A binder for this site on the N-terminal MTTase domain of RimO, the ribosomal protein uS12 methylthiotransferase of Bacteroides fragilis, faces a mixed chemical problem. The largely helical surface sets nonpolar side chains among glutamates and amides, and covering the former risks stripping water from the latter.

Target sequence: KTIDIITLGCSKNLVDSEQLMRQLEEAGYDVTHDSEKPTGEIAVINTCGFIGDAKEESINMILEFAQEKEEGNLEKLFVMGCLSERYLKELAIEIPQVDKFYGKFNWKGLLQDLGKAYH

Starting nanobody (VHH): EVKLVESGGGLVQPGGSLRLSCAASGGAARRRQIGWYRQTPGKQRDLVADIWNDGGINYGDSVKGRFTISRDNTKNTVYLQMNSLKPEDTAVYYCARKFFLNLGGVETVISYWGQGTQVTVSS

Computed backbone of the complex, before any changes:
Amino acid sequence: KTIDIITLGCSKNLVDSEQLMRQLEEAGYDVTHDSEKPTGEIAVINTCGFIGDAKEESINMILEFAQEKEEGNLEKLFVMGCLSERYLKELAIEIPQVDKFYGKFNWKGLLQDLGKAYH
Amino acid sequence: EVKLVESGGGLVQPGGSLRLSCAASGGAARRRQIGWYRQTPGKQRDLVADIWNDGGINYGDSVKGRFTISRDNTKNTVYLQMNSLKPEDTAVYYCARKFFLNLGGVETVISYWGQGTQVTVSS
Repeated sequence: KTIDIITLGCSKNLVDSEQLMRQLEEAGYDVTHDSEKPTGEIAVINTCGFIGDAKEESINMILEFAQEKEEGNLEKLFVMGCLSERYLKELAIEIPQVDKFYGKFNWKGLLQDLGKAYH
Repeated sequence: EVKLVESGGGLVQPGGSLRLSCAASGGAARRRQIGWYRQTPGKQRDLVADIWNDGGINYGDSVKGRFTISRDNTKNTVYLQMNSLKPEDTAVYYCARKFFLNLGGVETVISYWGQGTQVTVSS
């Protein structure tokens, strides 16, 4: 299984994404970082910012990958990070194509859900 | 990516008609619209007409009764029928797709624009 990790925003999110990527690689996934379009079956967008441009950049990325999922180019779409944590309920209503939204540091929950789906 | 491909512009005499087409890829948000905007040099883009995913339609005041927006969902295409054209309708017409998200009580709008098509109404 190939997973795309898209990291937006600050260096703190990059550290979190690198940790997630290492865990996924240890679990046997092929991981691609910061692709502009899906290269695999699963995408995870690590969002940042509840301020201005970072918020819009994150939403734009989510919308683009949600469209890719609707077109069949992606099986699963997950979103995590600051924007997701802040607006989890509202984003789930507004962009129902996302399979699950996670909080800022809830990559363990993501790993558990992936284990259930692809174990 | 959201893609918008416009066609149908051209030169027409006053009183004539043109039909613009916008082929648009689907969207991935609950609240969305697609529409036509126009721009003359040195001015902002003005709304001409839009259609929402729930079927709502809006027109700019200067085109009401003369222009009709419609949608063919089977072809993912939105049309602007422009009748009784006037010289003041001369502009670049842009197709735009917009997504609206209410986050924390604040509306966030994400917009995608086509390249534009020239409409010229002249003798």

All structures and effects on binding described here are computed, not measured. Numbering is sequential along each chain and follows no antibody scheme.

At the start, the binder's CDR1 loop meets target A66, Q67, I93, E94 and Q97, while CDR3 covers a patch including target I59, L63, Y87, L91 and I95. Each candidate is made from and compared with the best design so far, called the reference.

## Candidate 1: position 27

Changing G to Y at position 27 gives a regression in predicted binding. This CDR1 glycine only grazes target E70, and the tyrosine variant has no reliable pose. The loop may need glycine's small size or backbone freedom.

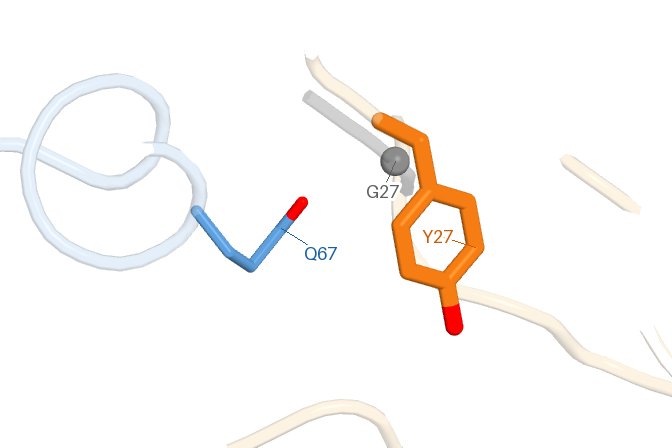
G to Y at binder position 27 near target Q67, with the old residue gray, the new one orange and the target blue. Here and below, any dashes link polar atoms that lie close in one sampled model; the text counts only contacts that most of the models share.

## Candidate 2: position 110

With I to L at position 110, the modelled interaction is essentially unaffected. In CDR3, isoleucine rests against target E56, I59 and L63; leucine keeps the latter two and exchanges E56 for N60. The isomers appear to cover the nonpolar patch comparably, and the reference keeps isoleucine.

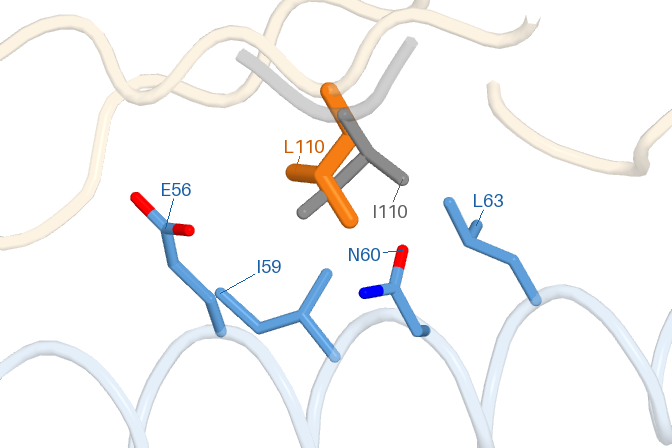
I to L at binder position 110, with target E56, I59, N60 and L63.

## Candidate 3: position 30

After R to Y at position 30, binding is predicted to be weaker than in the reference. The arginine lies against target I93 and E94, holding E94 through both a salt bridge and a hydrogen bond between backbones. The variant cannot be placed confidently, but losing the positive charge is a plausible cost.

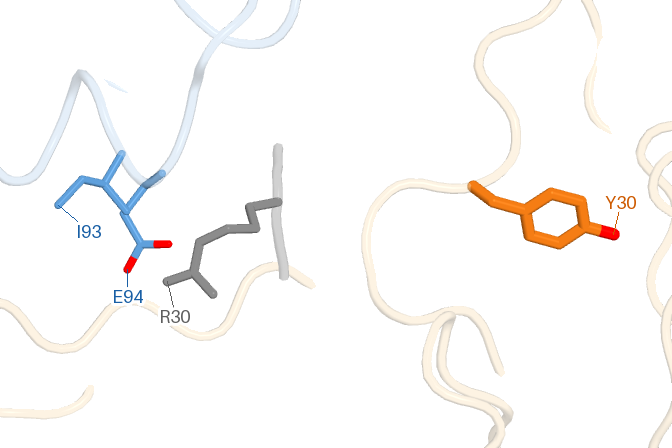
R to Y at binder position 30, overlaid on the reference pose, with target I93 and E94.

## Candidate 4: position 112

Changing Y to N at position 112 brings a large regression in computed binding. The CDR3 tyrosine hydrogen-bonds to target N60. Asparagine can also form hydrogen bonds but may be too short to reach, an inference left unchecked because the variant's pose is uncertain.

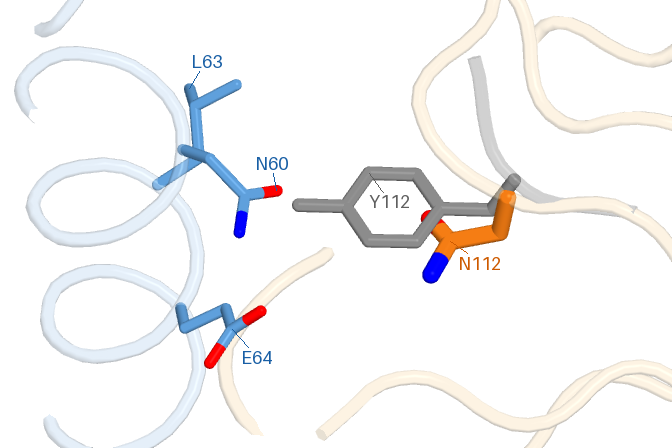
Y to N at binder position 112, overlaid on the reference pose, with target N60, L63 and E64.

## Candidate 5: position 110

With I to Y at position 110, the predicted interaction benefits. Tyrosine touches the same target residues as isoleucine, E56, I59 and L63. Its broad ring and polar tip may suit this boundary between nonpolar and acidic surface better than either aliphatic isomer.

Elsewhere, binder S25 gains a hydrogen bond to target E71 and binder L103 meets target E90, while binder L101 leaves target E94. This candidate becomes the reference.

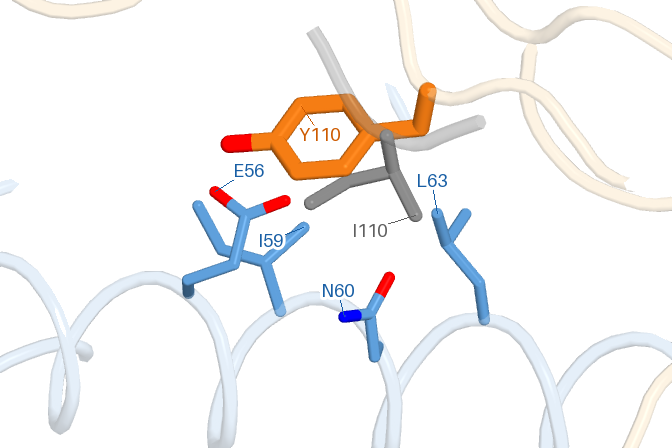
I to Y at binder position 110, with target E56, I59, N60 and L63.

## Candidate 6: positions 33 and 100

After Q to G at position 33 and F to L at position 100, binding is predicted to be stronger. Neither residue at CDR1 position 33 makes a lasting target contact, and both residues at CDR3 position 100 merely brush target E94. Binder L103 gains contact with target I59, suggesting an indirect adjustment of the loop. Neither edit can be credited alone, and both are carried forward.

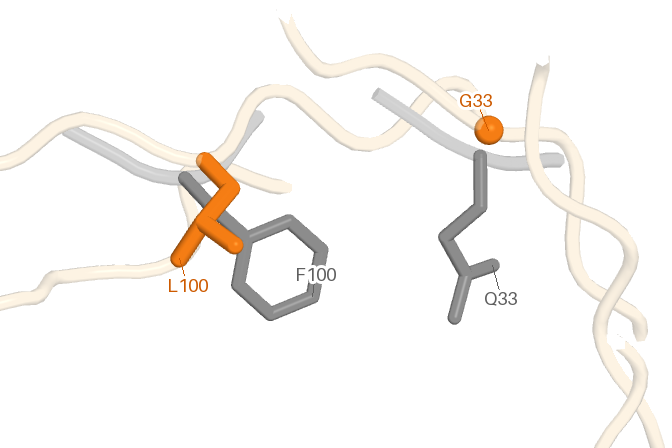
Q to G at binder position 33 and F to L at binder position 100.

## Candidate 7: position 100

Changing L to K at position 100 causes a large regression in modelled binding. Lysine, like leucine, hardly reaches target E94, so direct contacts do not explain the result.

Elsewhere, binder A28 loses contact with target A66 and Q67, binder A29 loses its backbone hydrogen bond to target Q97, and binder E1 approaches the like-charged target E68. Binder L101 gains contacts with target I59 and E94, apparently too little compensation. A charge in place of a nonpolar residue may unsettle the loops.

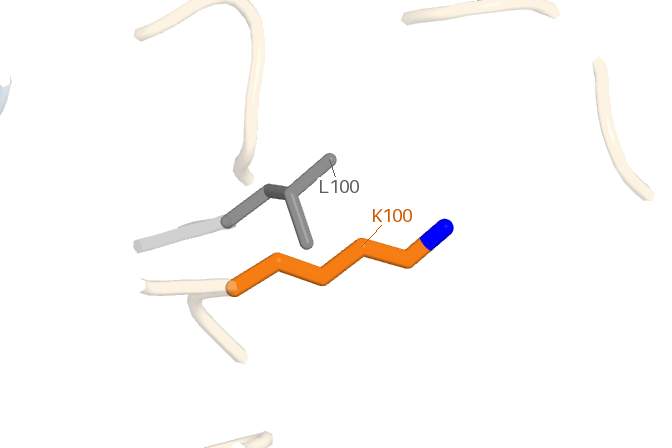
L to K at binder position 100, with no target residue close enough to draw.

## Candidate 8: position 97

With R to N at position 97, the computed interaction suffers. This CDR3 arginine lies along target Q67 and forms a salt bridge with target E71. The shorter, neutral asparagine only skims Q67. Lost reach and charge probably outweigh a new contact between binder Y112 and target L63.

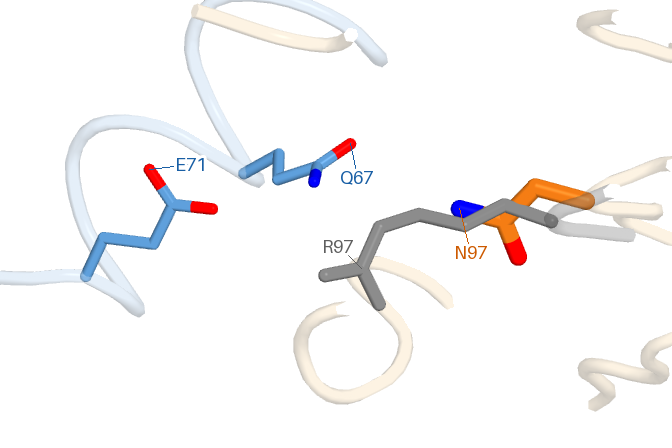
R to N at binder position 97, with target Q67 and E71.

## Candidate 9: position 30

After R to M at position 30, binding is expected to be weaker. Methionine preserves the backbone hydrogen bond with target E94 and nestles against E94 and P96, while binder Y112 gains contact with target L63. However, the salt bridge and the contact with target I93 disappear. A flexible, neutral chain seems to do only part of arginine's job.

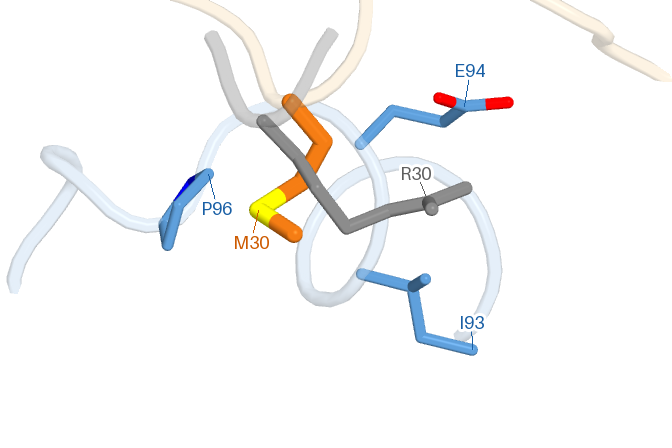
R to M at binder position 30, with target I93, E94 and P96.

## Candidate 10: position 30

Changing R to G at position 30 gives a large regression in predicted binding. Glycine retains none of arginine's steady contacts, even the backbone bond to target E94, suggesting that the side chain helps position the main chain.

Binder A28 also parts from target A66 and Q67, and binder Y110 loses a hydrogen bond to target E56. Binder R32 gains a hydrogen bond to target Q67 and a salt bridge with target E70, which do not appear to make up the loss.

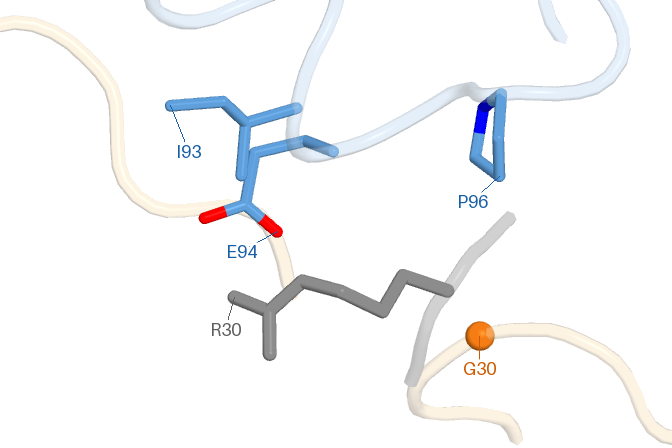
R to G at binder position 30, with target I93, E94 and P96.

## Candidate 11: position 26

With G to K at position 26, the modelled interaction is about the same. Glycine grazes target E70, whereas lysine hydrogen-bonds to it through the backbone, forming no salt bridge. Binder V2 gains contacts with target E68 and E71, but binder A29 loses its bond to target Q97. These changes may offset one another, and the reference keeps glycine.

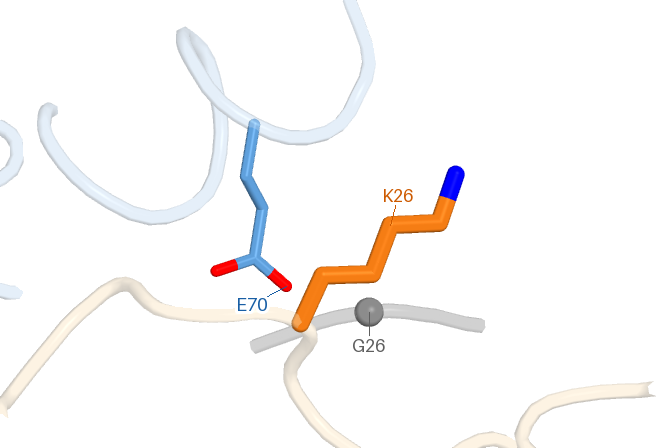
G to K at binder position 26, with target E70.

## Candidate 12: position 29

After A to G at position 29, predicted binding is far weaker. Alanine makes a backbone hydrogen bond to target Q97, while glycine has no persistent contact. Binder V2 and A28 both lose target Q67, and A28 also loses target A66. Removing the methyl group frees the backbone and may loosen CDR1 as a whole.

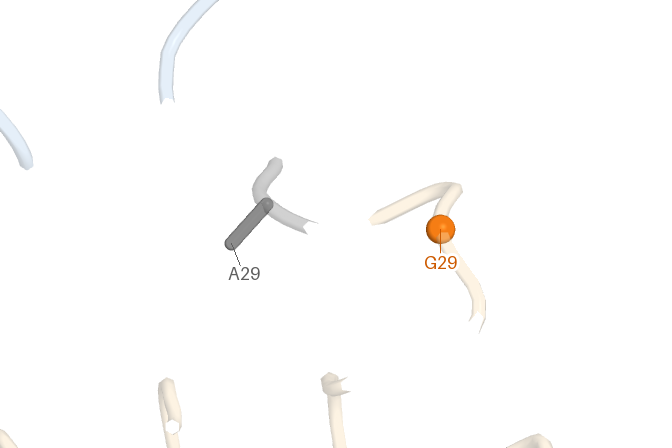
A to G at binder position 29, with the reference binder overlaid on the candidate's pose.

## Candidate 13: position 30

Changing R to W at position 30 brings a large regression in computed binding. No dependable pose emerges to compare with arginine's hold on target I93 and E94. Tryptophan lacks the charge, as do tyrosine, methionine and glycine, and its rigid bulk may add a further penalty.

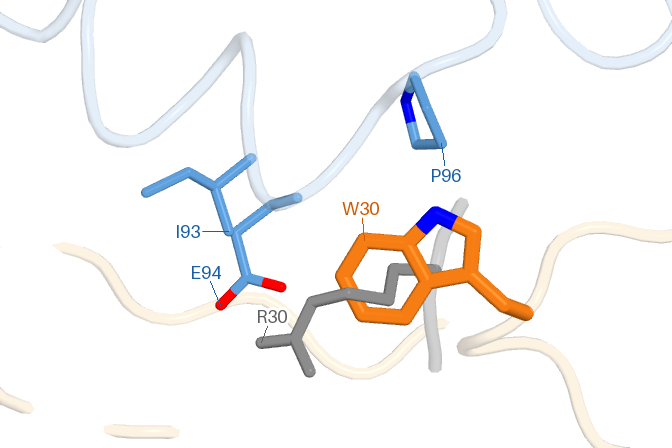
R to W at binder position 30, overlaid on the reference pose, with target I93, E94 and P96.

## Candidate 14: position 97

With R to S at position 97, the predicted interaction suffers greatly. The variant's placement is uncertain, but serine cannot form arginine's salt bridge with target E71. Being smaller than asparagine, it probably offers even less surface to target Q67.

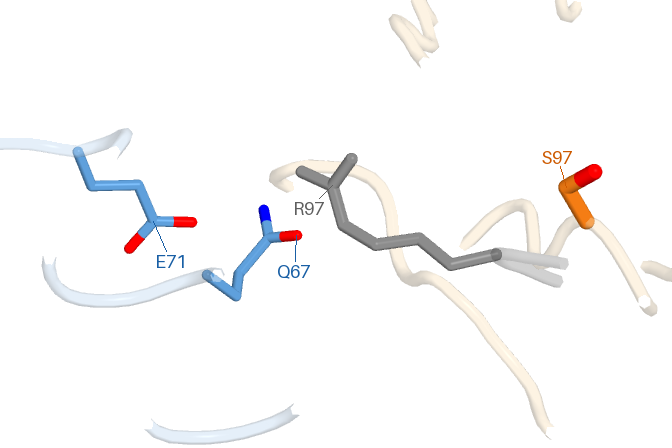
R to S at binder position 97, with target Q67 and E71.

## Candidate 15: position 32

After R to T at position 32, modelled binding is stronger. Neither residue touches the target steadily, so the effect is presumably indirect. Binder G26 gains a backbone hydrogen bond to target Q67, and binder A28 settles against target Q97 as binder A29 loses its bond there. The branched threonine may favor a different CDR1 shape. The edit is kept.

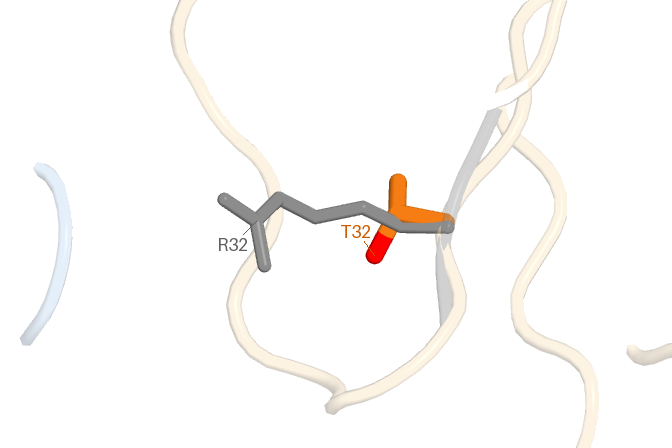
R to T at binder position 32, with no target residue close enough to draw.

## What the predictions favor

Candidate 15 ranks highest in the series, with a confidently modelled interface and far better predicted binding than the start. It carries R to T at position 32, Q to G at position 33, F to L at position 100 and I to Y at position 110.

Final sequence: EVKLVESGGGLVQPGGSLRLSCAASGGAARRTGIGWYRQTPGKQRDLVADIWNDGGINYGDSVKGRFTISRDNTKNTVYLQMNSLKPEDTAVYYCARKFLLNLGGVETVYSYWGQGTQVTVSS

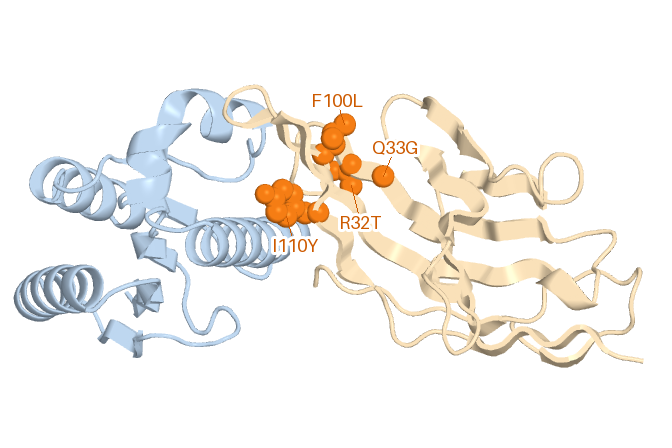
The final complex, with the target pale blue, the binder pale orange and side chains that differ from the start as orange spheres.

The predictions favor nonpolar coverage bordered by well-placed polar groups. Binder F99, L101 and L103 cover target I59, L63, Y87, L91 and I95, although these binder positions are not varied here. Tyrosine is the preferred residue among those tried at binder positions 110 and 112, where it combines packing with hydrogen bonds to target E56 and N60, respectively.

Long, positive side chains are favored where they reach a glutamate: binder R30 pairs with target E94, as does the unvaried R31, and binder R97 pairs with target E71. Positive charge is no general remedy, since lysine brings no predicted gain at binder position 26 and threonine outranks arginine at 32.

Residues that may shape the binder's loops also count. The predictions favor keeping G27 and A29 and a nonpolar residue at 100. They argue against glycine at 29 or 30, lysine at 100, a short side chain at 112, and neutral replacements for the arginines at 30 and 97.